Biochemist: A glutamate stands out among the valines and isoleucines on the strands of this site. The target is the ATP synthase epsilon chain from Periweissella cryptocerci, and the binder is a 74-residue minibinder.

Target: MIMNTITVSLTTPDGVNQTYSSVRMLTFGTSAGYETVMANHVPVIAVLGIEVMRLTFADYSIKQVFVNDGVLEFKDSAAIIVAQTSEDQDKIDLVRAQAAKERAESRLSNDEFDQKRAEVALKKAMTRIKTVTGL

Starting binder: MELEVIEYEVISPNIRRFIIKFPGRPDLYVEAEFVRDPDDGDRIRRIIRLSEPLSTPELAAAVFALIAAARARR

Predicted starting complex, target first:
Amino acid sequence: MIMNTITVSLTTPDGVNQTYSSVRMLTFGTSAGYETVMANHVPVIAVLGIEVMRLTFADYSIKQVFVNDGVLEFKDSAAIIVAQTSEDQDKIDLVRAQAAKERAESRLSNDEFDQKRAEVALKKAMTRIKTVTGL
Amino acid sequence: MELEVIEYEVISPNIRRFIIKFPGRPDLYVEAEFVRDPDDGDRIRRIIRLSEPLSTPELAAAVFALIAAARARR
């Protein structure tokens, strides 16, 4: 059975320029929770924070992508995403992400550090880990 | 690109309206939905309405300016 698919385009100012074809559905995090778009979805402009995107392809394979602050516009069976930074799951160094998580956790327990910066760093590290592991 | 953002109407706690000043074109009117974030206060969830269609670079610039403006309000 062949289902309608969408295309997903992702760009960042630092040179990421990826196009994914034959995507059955795109699931992305927002401040309000996870949302999914498919070919029949109405047009939407969503704002992304520090999130995991999950692409499910027509062959049921899955790819996850880390996104840090972005906008997603869906219309005409195409999702166009511009983000400040982005990392494909295959490009994320899990050991480095786990070390970054430990550093951020240590800084949160120490009043000498900026707590807001430490919270953001922790969220980025945890989200990168989730992008790789699916947790 | 330098974008000035002016909030001009609060429809509800979750829906607010902005003017974004683009160099060389008419002012852009934006209606945006916000949600409460336990860690960061109010965050933009989505754009409900734009007064003019935007190219992809223009849309990104507008949204990044809105994000920055919302964060400065704390």

How do they meet?

Structural biologist: The structures and binding effects are all computed, with no measurements behind them. The binder's fourth strand pairs with the target's I45–V47 strand, and its first helix lies across the neighbouring sheet. Your glutamate is target E35. Each design is compared with the reference, the best so far, initially the starting binder.

Biochemist: Can the R45D swap out-bind the reference?

Structural biologist: No, it is predicted to fall short. R45, on the pairing strand, packs against target A32, forms a salt bridge with E35 and shares a backbone hydrogen bond with V47. Aspartate cannot keep that bridge, which may explain the loss, though its pose is uncertain.

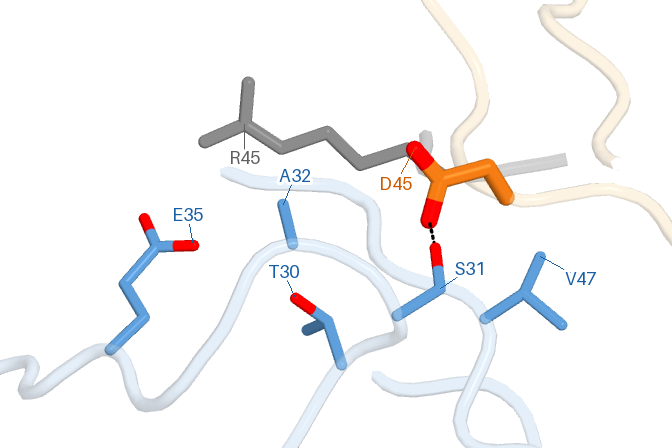
R45D near target A32, E35 and V47, with the old side chain gray, the new one orange and target residues blue. In every panel, a dashed line is a polar contact in that particular model; only those that persist from model to model count as bonds in the text.

Biochemist: Does R43W+I47M+L59K raise, lower or preserve binding?

Structural biologist: It lowers predicted binding sharply. On the strand, R43 touches target S31 and I47 pairs with target I45, while the helix's L59 covers target I45, V71 and E73. No reliable pose emerges, and no single swap can take the blame.

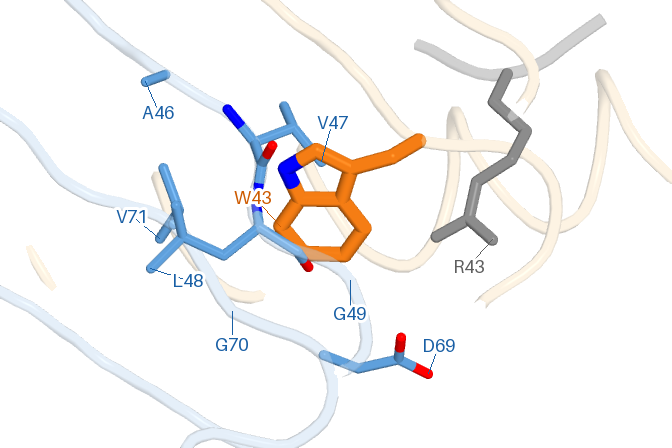
R43W overlaid on the earlier pose, near target V47, L48 and D69.

Biochemist: With R46M, is the complex more or less stable?

Structural biologist: Less stable, by prediction. This strand arginine only grazes target V44 through V47, and the methionine design has no dependable pose. The contacts leave the loss unexplained.

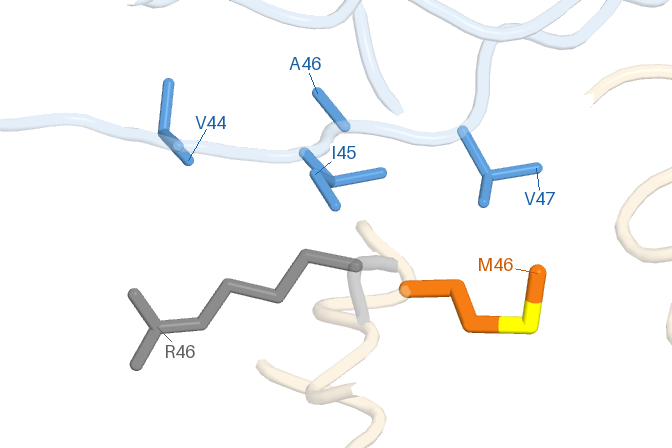
R46M overlaid on the earlier pose, beside target V44 through V47.

Biochemist: True or false: F64K strengthens binding.

Structural biologist: False; modelled binding gets much weaker. F64 reaches from the helix across target G70, V82, A83 and Q84. The new pose is uncertain, but lysine probably makes a poor substitute for a broad, nonpolar ring.

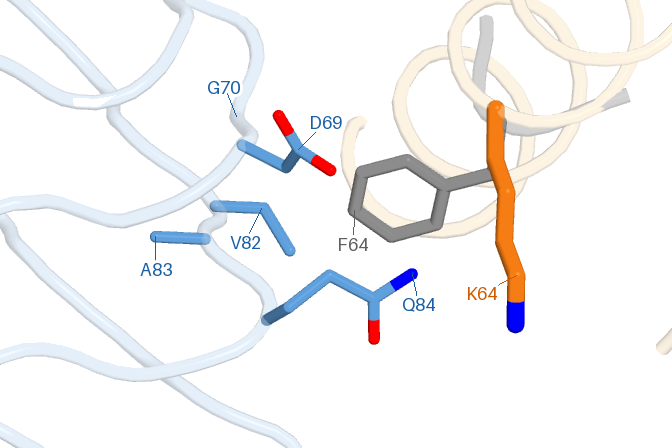
F64K overlaid on the earlier pose, near target G70, V82 and Q84.

Biochemist: My claim is that R43K and the reference bind about equally. True?

Structural biologist: False; the variant is predicted to bind far better and becomes the reference. R43 sits close to the like-charged target K123. Lysine keeps the S31 contact without that close approach, so its shorter reach may ease repulsion.

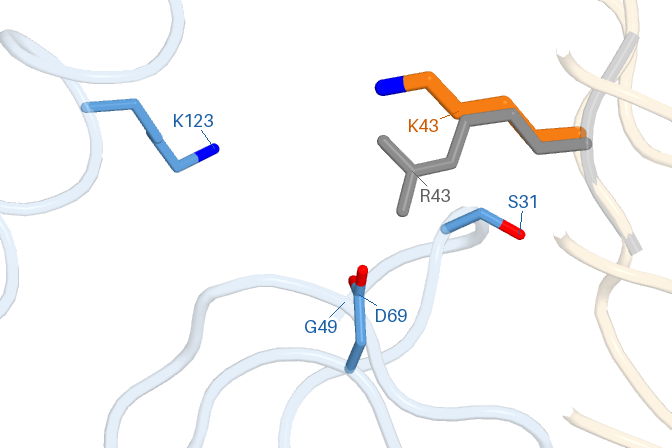
R43K with target S31 and K123.

Biochemist: Can I44L beat this reference?

Structural biologist: No, it falls far short in the prediction. On the pairing strand, I44 rests against target V47, and its backbone hydrogen-bonds to S31. Leucine yields no trustworthy pose. Isoleucine branches nearer the backbone, which may suit a strand better.

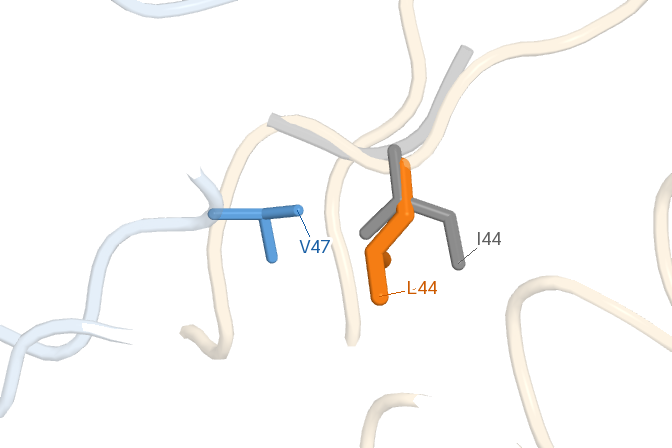
I44L beside target V47.

Biochemist: What does L59G do to binding?

Structural biologist: It lowers computed binding greatly, leaving the pose unresolved. Glycine removes the side chain covering target I45, V71 and E73, and may also loosen the helix.

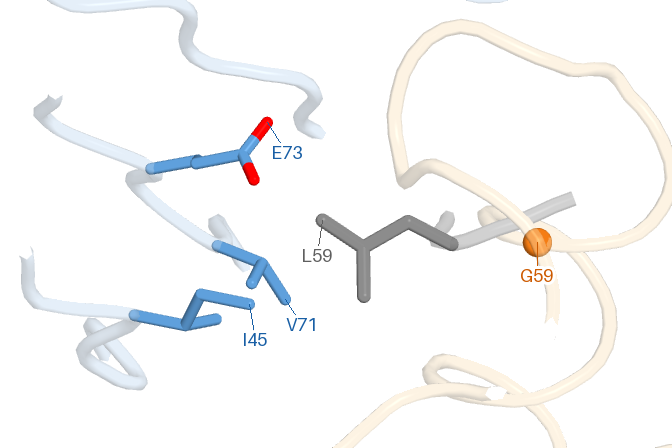
L59G near target I45, V71 and E73.

Biochemist: Would V63E make the complex more or less stable?

Structural biologist: Much less stable, the prediction says. V63 sits on the helix against target V47 and V71. There is no reliable new pose, but burying a charge between valines is probably costly.

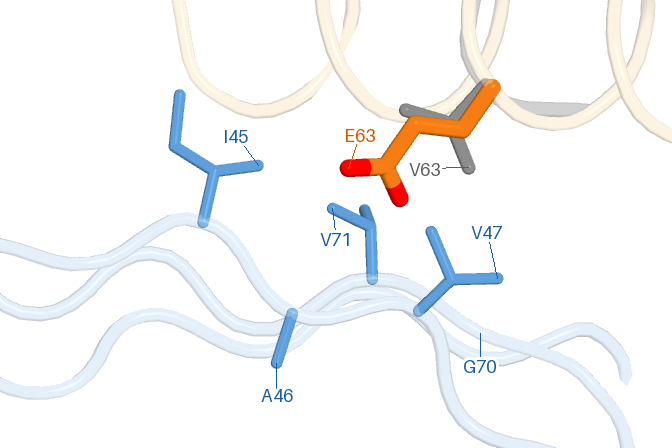
V63E overlaid on the earlier pose, near target V47 and V71.

Biochemist: True or false: L50Y improves binding.

Structural biologist: False; predicted binding is far weaker. L50, on the fourth strand, only brushes target I45, whereas tyrosine packs against it. The added contact evidently brings no net benefit, and the contacts don't say why.

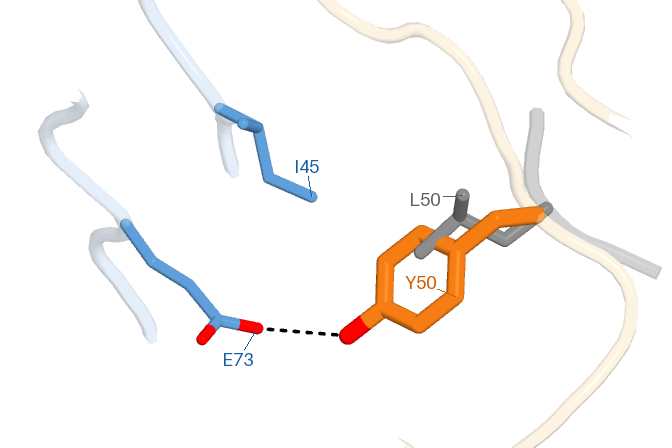
L50Y near target I45 and E73.

Biochemist: Do D37R and the reference bind about equally?

Structural biologist: No, the variant is modelled to bind better and becomes the reference. D37, on the third strand, has no lasting target contact. Arginine just reaches target S31, and the binder's K43 gains a backbone hydrogen bond to that serine. A better-seated strand may be the reason.

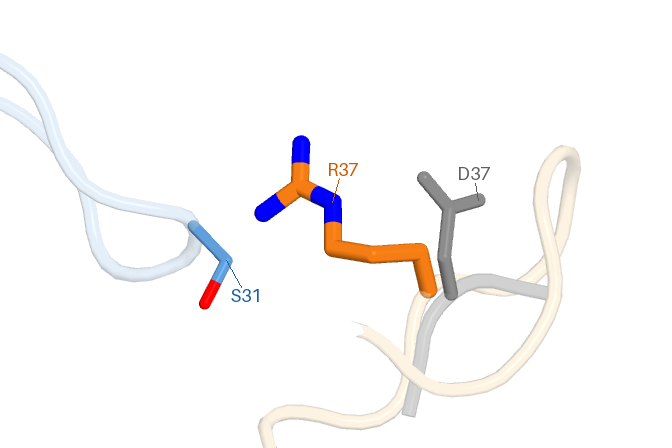
D37R near target S31.

Biochemist: Can L59D out-bind the reference?

Structural biologist: No, it is predicted to fall far short, with no settled pose. Aspartate would put a negative charge by target I45, V71 and the acidic E73. Together with the glycine result, this suggests the position needs nonpolar bulk.

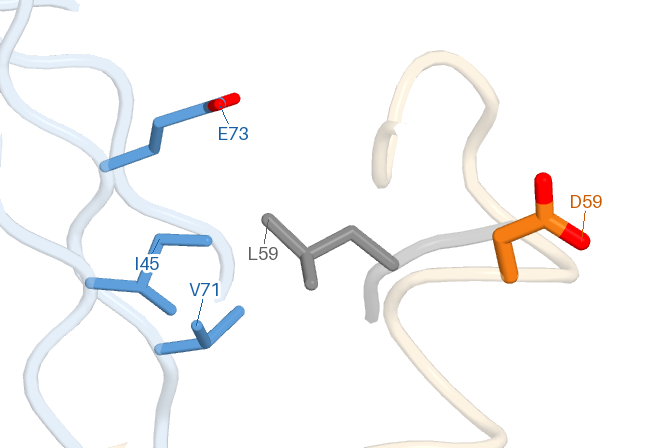
L59D overlaid on the earlier pose, near target I45, V71 and E73.

Biochemist: Does F64L raise, lower or preserve binding?

Structural biologist: It lowers it in the model. Leucine touches target D69 and Q84 but gives up G70, V82 and A83, and the binder's K43 loses its hydrogen bond to S31. Being hydrophobic seems insufficient without the ring's breadth.

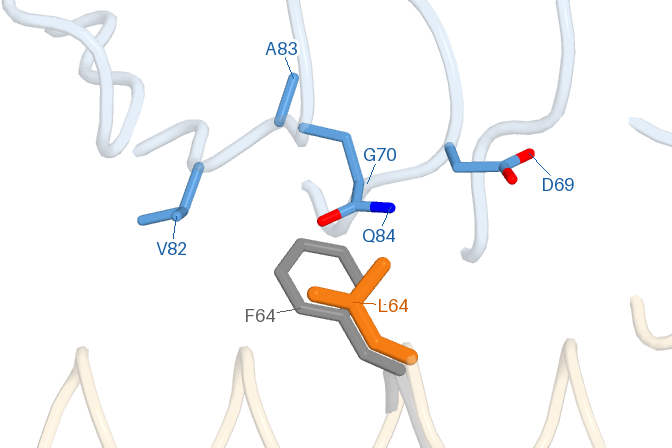
F64L near target D69, V82 and Q84.

Biochemist: With I44L+R45D+A60L, is the complex more or less stable?

Structural biologist: Less stable, as computed. L44 still touches target V47 but loses the S31 hydrogen bond. D45 trades the E35 salt bridge for hydrogen bonds to target T30 and the backbone of S31 and A32. On the helix, L60 adds target V71 to alanine's V82 contact. Meanwhile, binder K43 leaves S31 and binder V63 leaves V47. These effects cannot be separated.

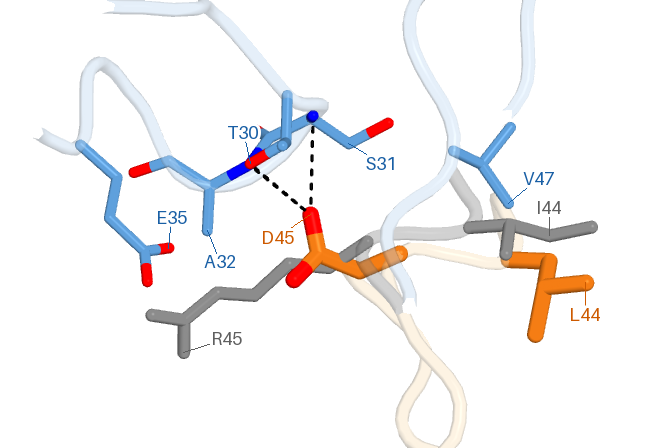
R45D and I44L near target T30, S31, E35 and V47.

Biochemist: True or false: F64A strengthens binding.

Structural biologist: False; binding is expected to weaken. Alanine keeps none of the ring's contacts. Further along the helix, I67 loses target V47 and R71 loses its salt bridge with target D69, so the ring may help position its neighbours.

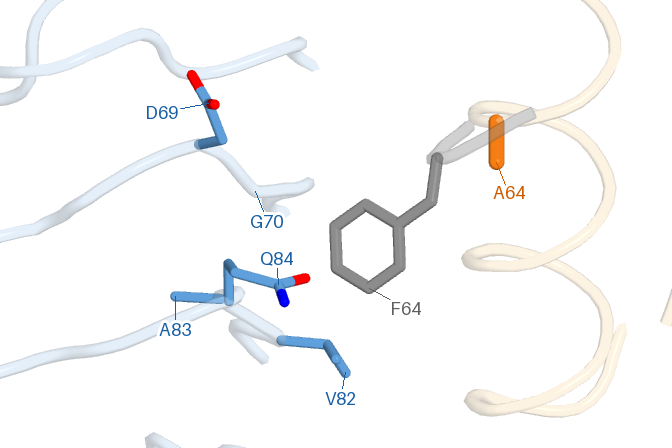
F64A near target D69, V82 and Q84.

Biochemist: Is I11V+K43L+R45D about level with the reference?

Structural biologist: No, it is predicted to bind better and becomes the reference. Position 11, on the first strand, makes no steady contact before or after. L43 keeps the packing against target S31 but drops the hydrogen bond and the charge. D45 gives up E35, keeps the backbone pairing with V47, and hydrogen-bonds to target T30, S31 and the A32 backbone. Both earlier designs containing R45D lose, so its value may depend on its surroundings. No swap here earns individual credit.

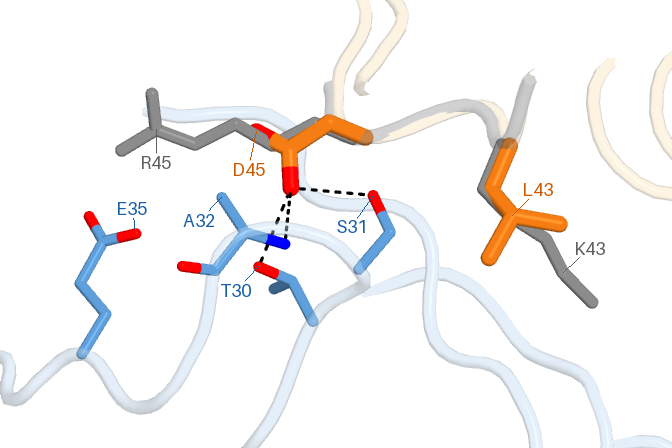
R45D and K43L near target T30, S31, A32 and E35.

Biochemist: Can A60L alone out-bind the reference?

Structural biologist: No, it falls far short in the model. Leucine touches target V82 as alanine does, but binder F64 loses G70, V82 and A83. Binder D40 gains a salt bridge with target K116, and binder L50 packs against I45, without rescuing the design. The extra bulk probably displaces the ring.

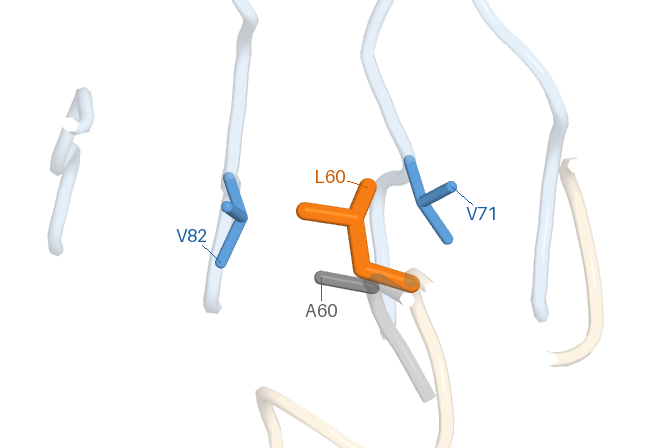
A60L near target V71 and V82.

Biochemist: Does T56P raise, lower or preserve binding?

Structural biologist: It lowers predicted binding. T56, early in the helix, skims target I80 and V82. Proline packs against I80, but binder F64 exchanges target V82 for D69. That shift of the ring may outweigh the gain.

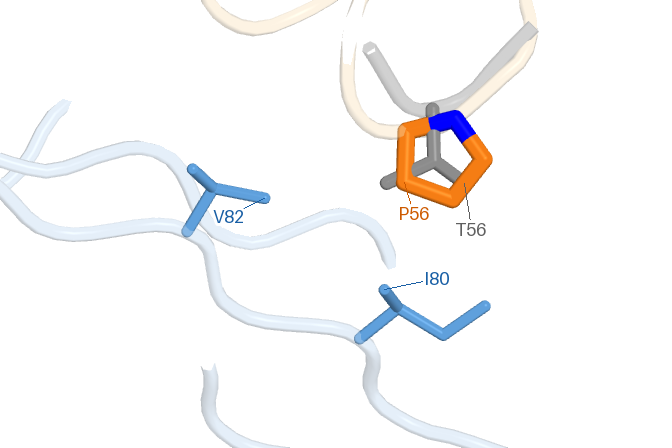
T56P near target I80 and V82.

Biochemist: Would D39G leave the complex more or less stable?

Structural biologist: About equally stable, by prediction, so the reference stays. Neither residue in this loop makes a lasting contact with the target.

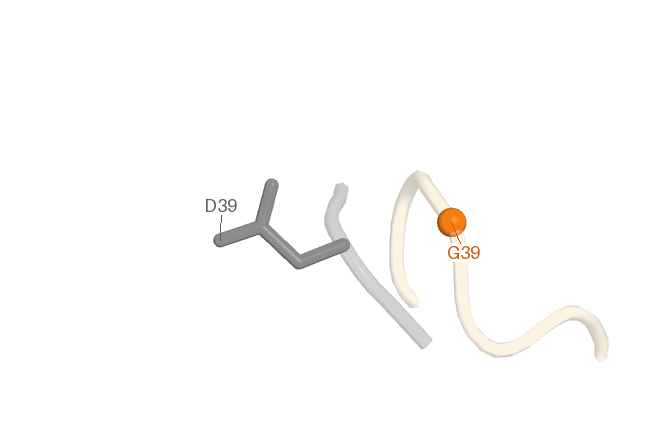
D39G, with no target residue close enough to be drawn.

Biochemist: True or false: on this reference, I44L strengthens binding.

Structural biologist: False; computed binding gets weaker. Leucine keeps target V47, but binder F64 slips from V82 and A83 toward D69, and binder R71 loses its salt bridge with D69. Binder D40 gains one with target K116. A small change on the strand appears to unsettle the helix.

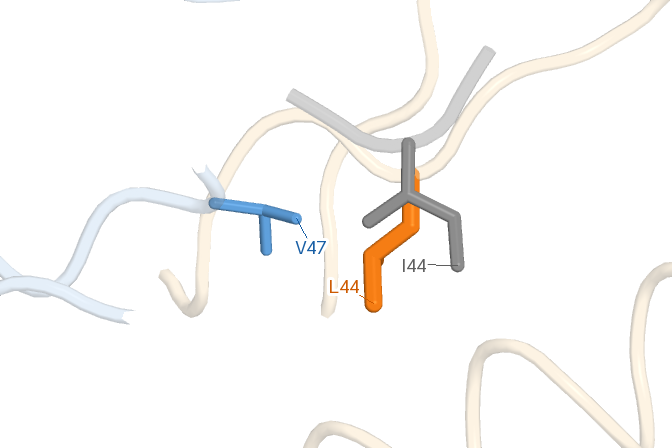
I44L beside target V47.

Biochemist: Which design is best overall?

Structural biologist: The one carrying I11V+D37R+R43L+R45D, predicted to bind far better than the start, with a confidently modelled interface.

Final binder: MELEVIEYEVVSPNIRRFIIKFPGRPDLYVEAEFVRRPDDGDLIDRIIRLSEPLSTPELAAAVFALIAAARARR

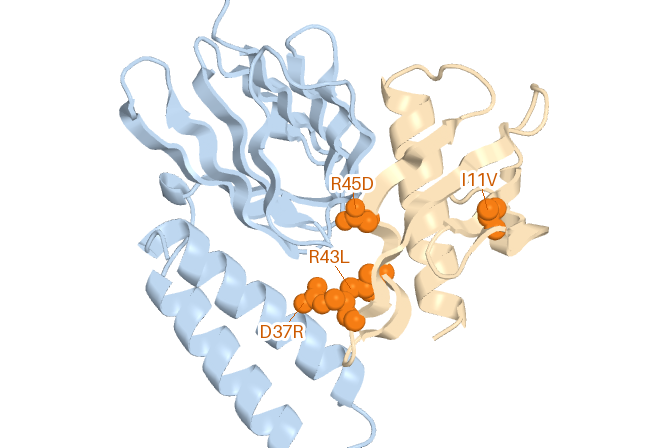
The final complex, with the target pale blue, the binder pale orange and the changed side chains as orange spheres.

Biochemist: So what does this target want from a binder?

Structural biologist: The predictions favor a paired strand beside a closely fitted hydrophobic helix. Binder positions 45 and 47 pair with target V47 and I45, with isoleucine preferred over leucine at 44. The helix needs nonpolar L59 and V63 over the target's I45, V47 and V71 patch, a small A60, and the F64 ring across G70, V82, A83 and Q84. Binder I67 adds packing, and R71 bridges to target D69.

Around target T30 through A32, the best design combines packing from V35 and L43 with hydrogen bonds from R37 and D45, while its R46 now bridges to target E35. D45 is favored only in that combination.

The predictions argue against arginine at 43, charge at 59, 63 or 64, and trimming L59 or F64. They also disfavor methionine at 46, tyrosine at 50, proline at 56 and leucine at 60. An added contact is no bargain if F64 loses its seat.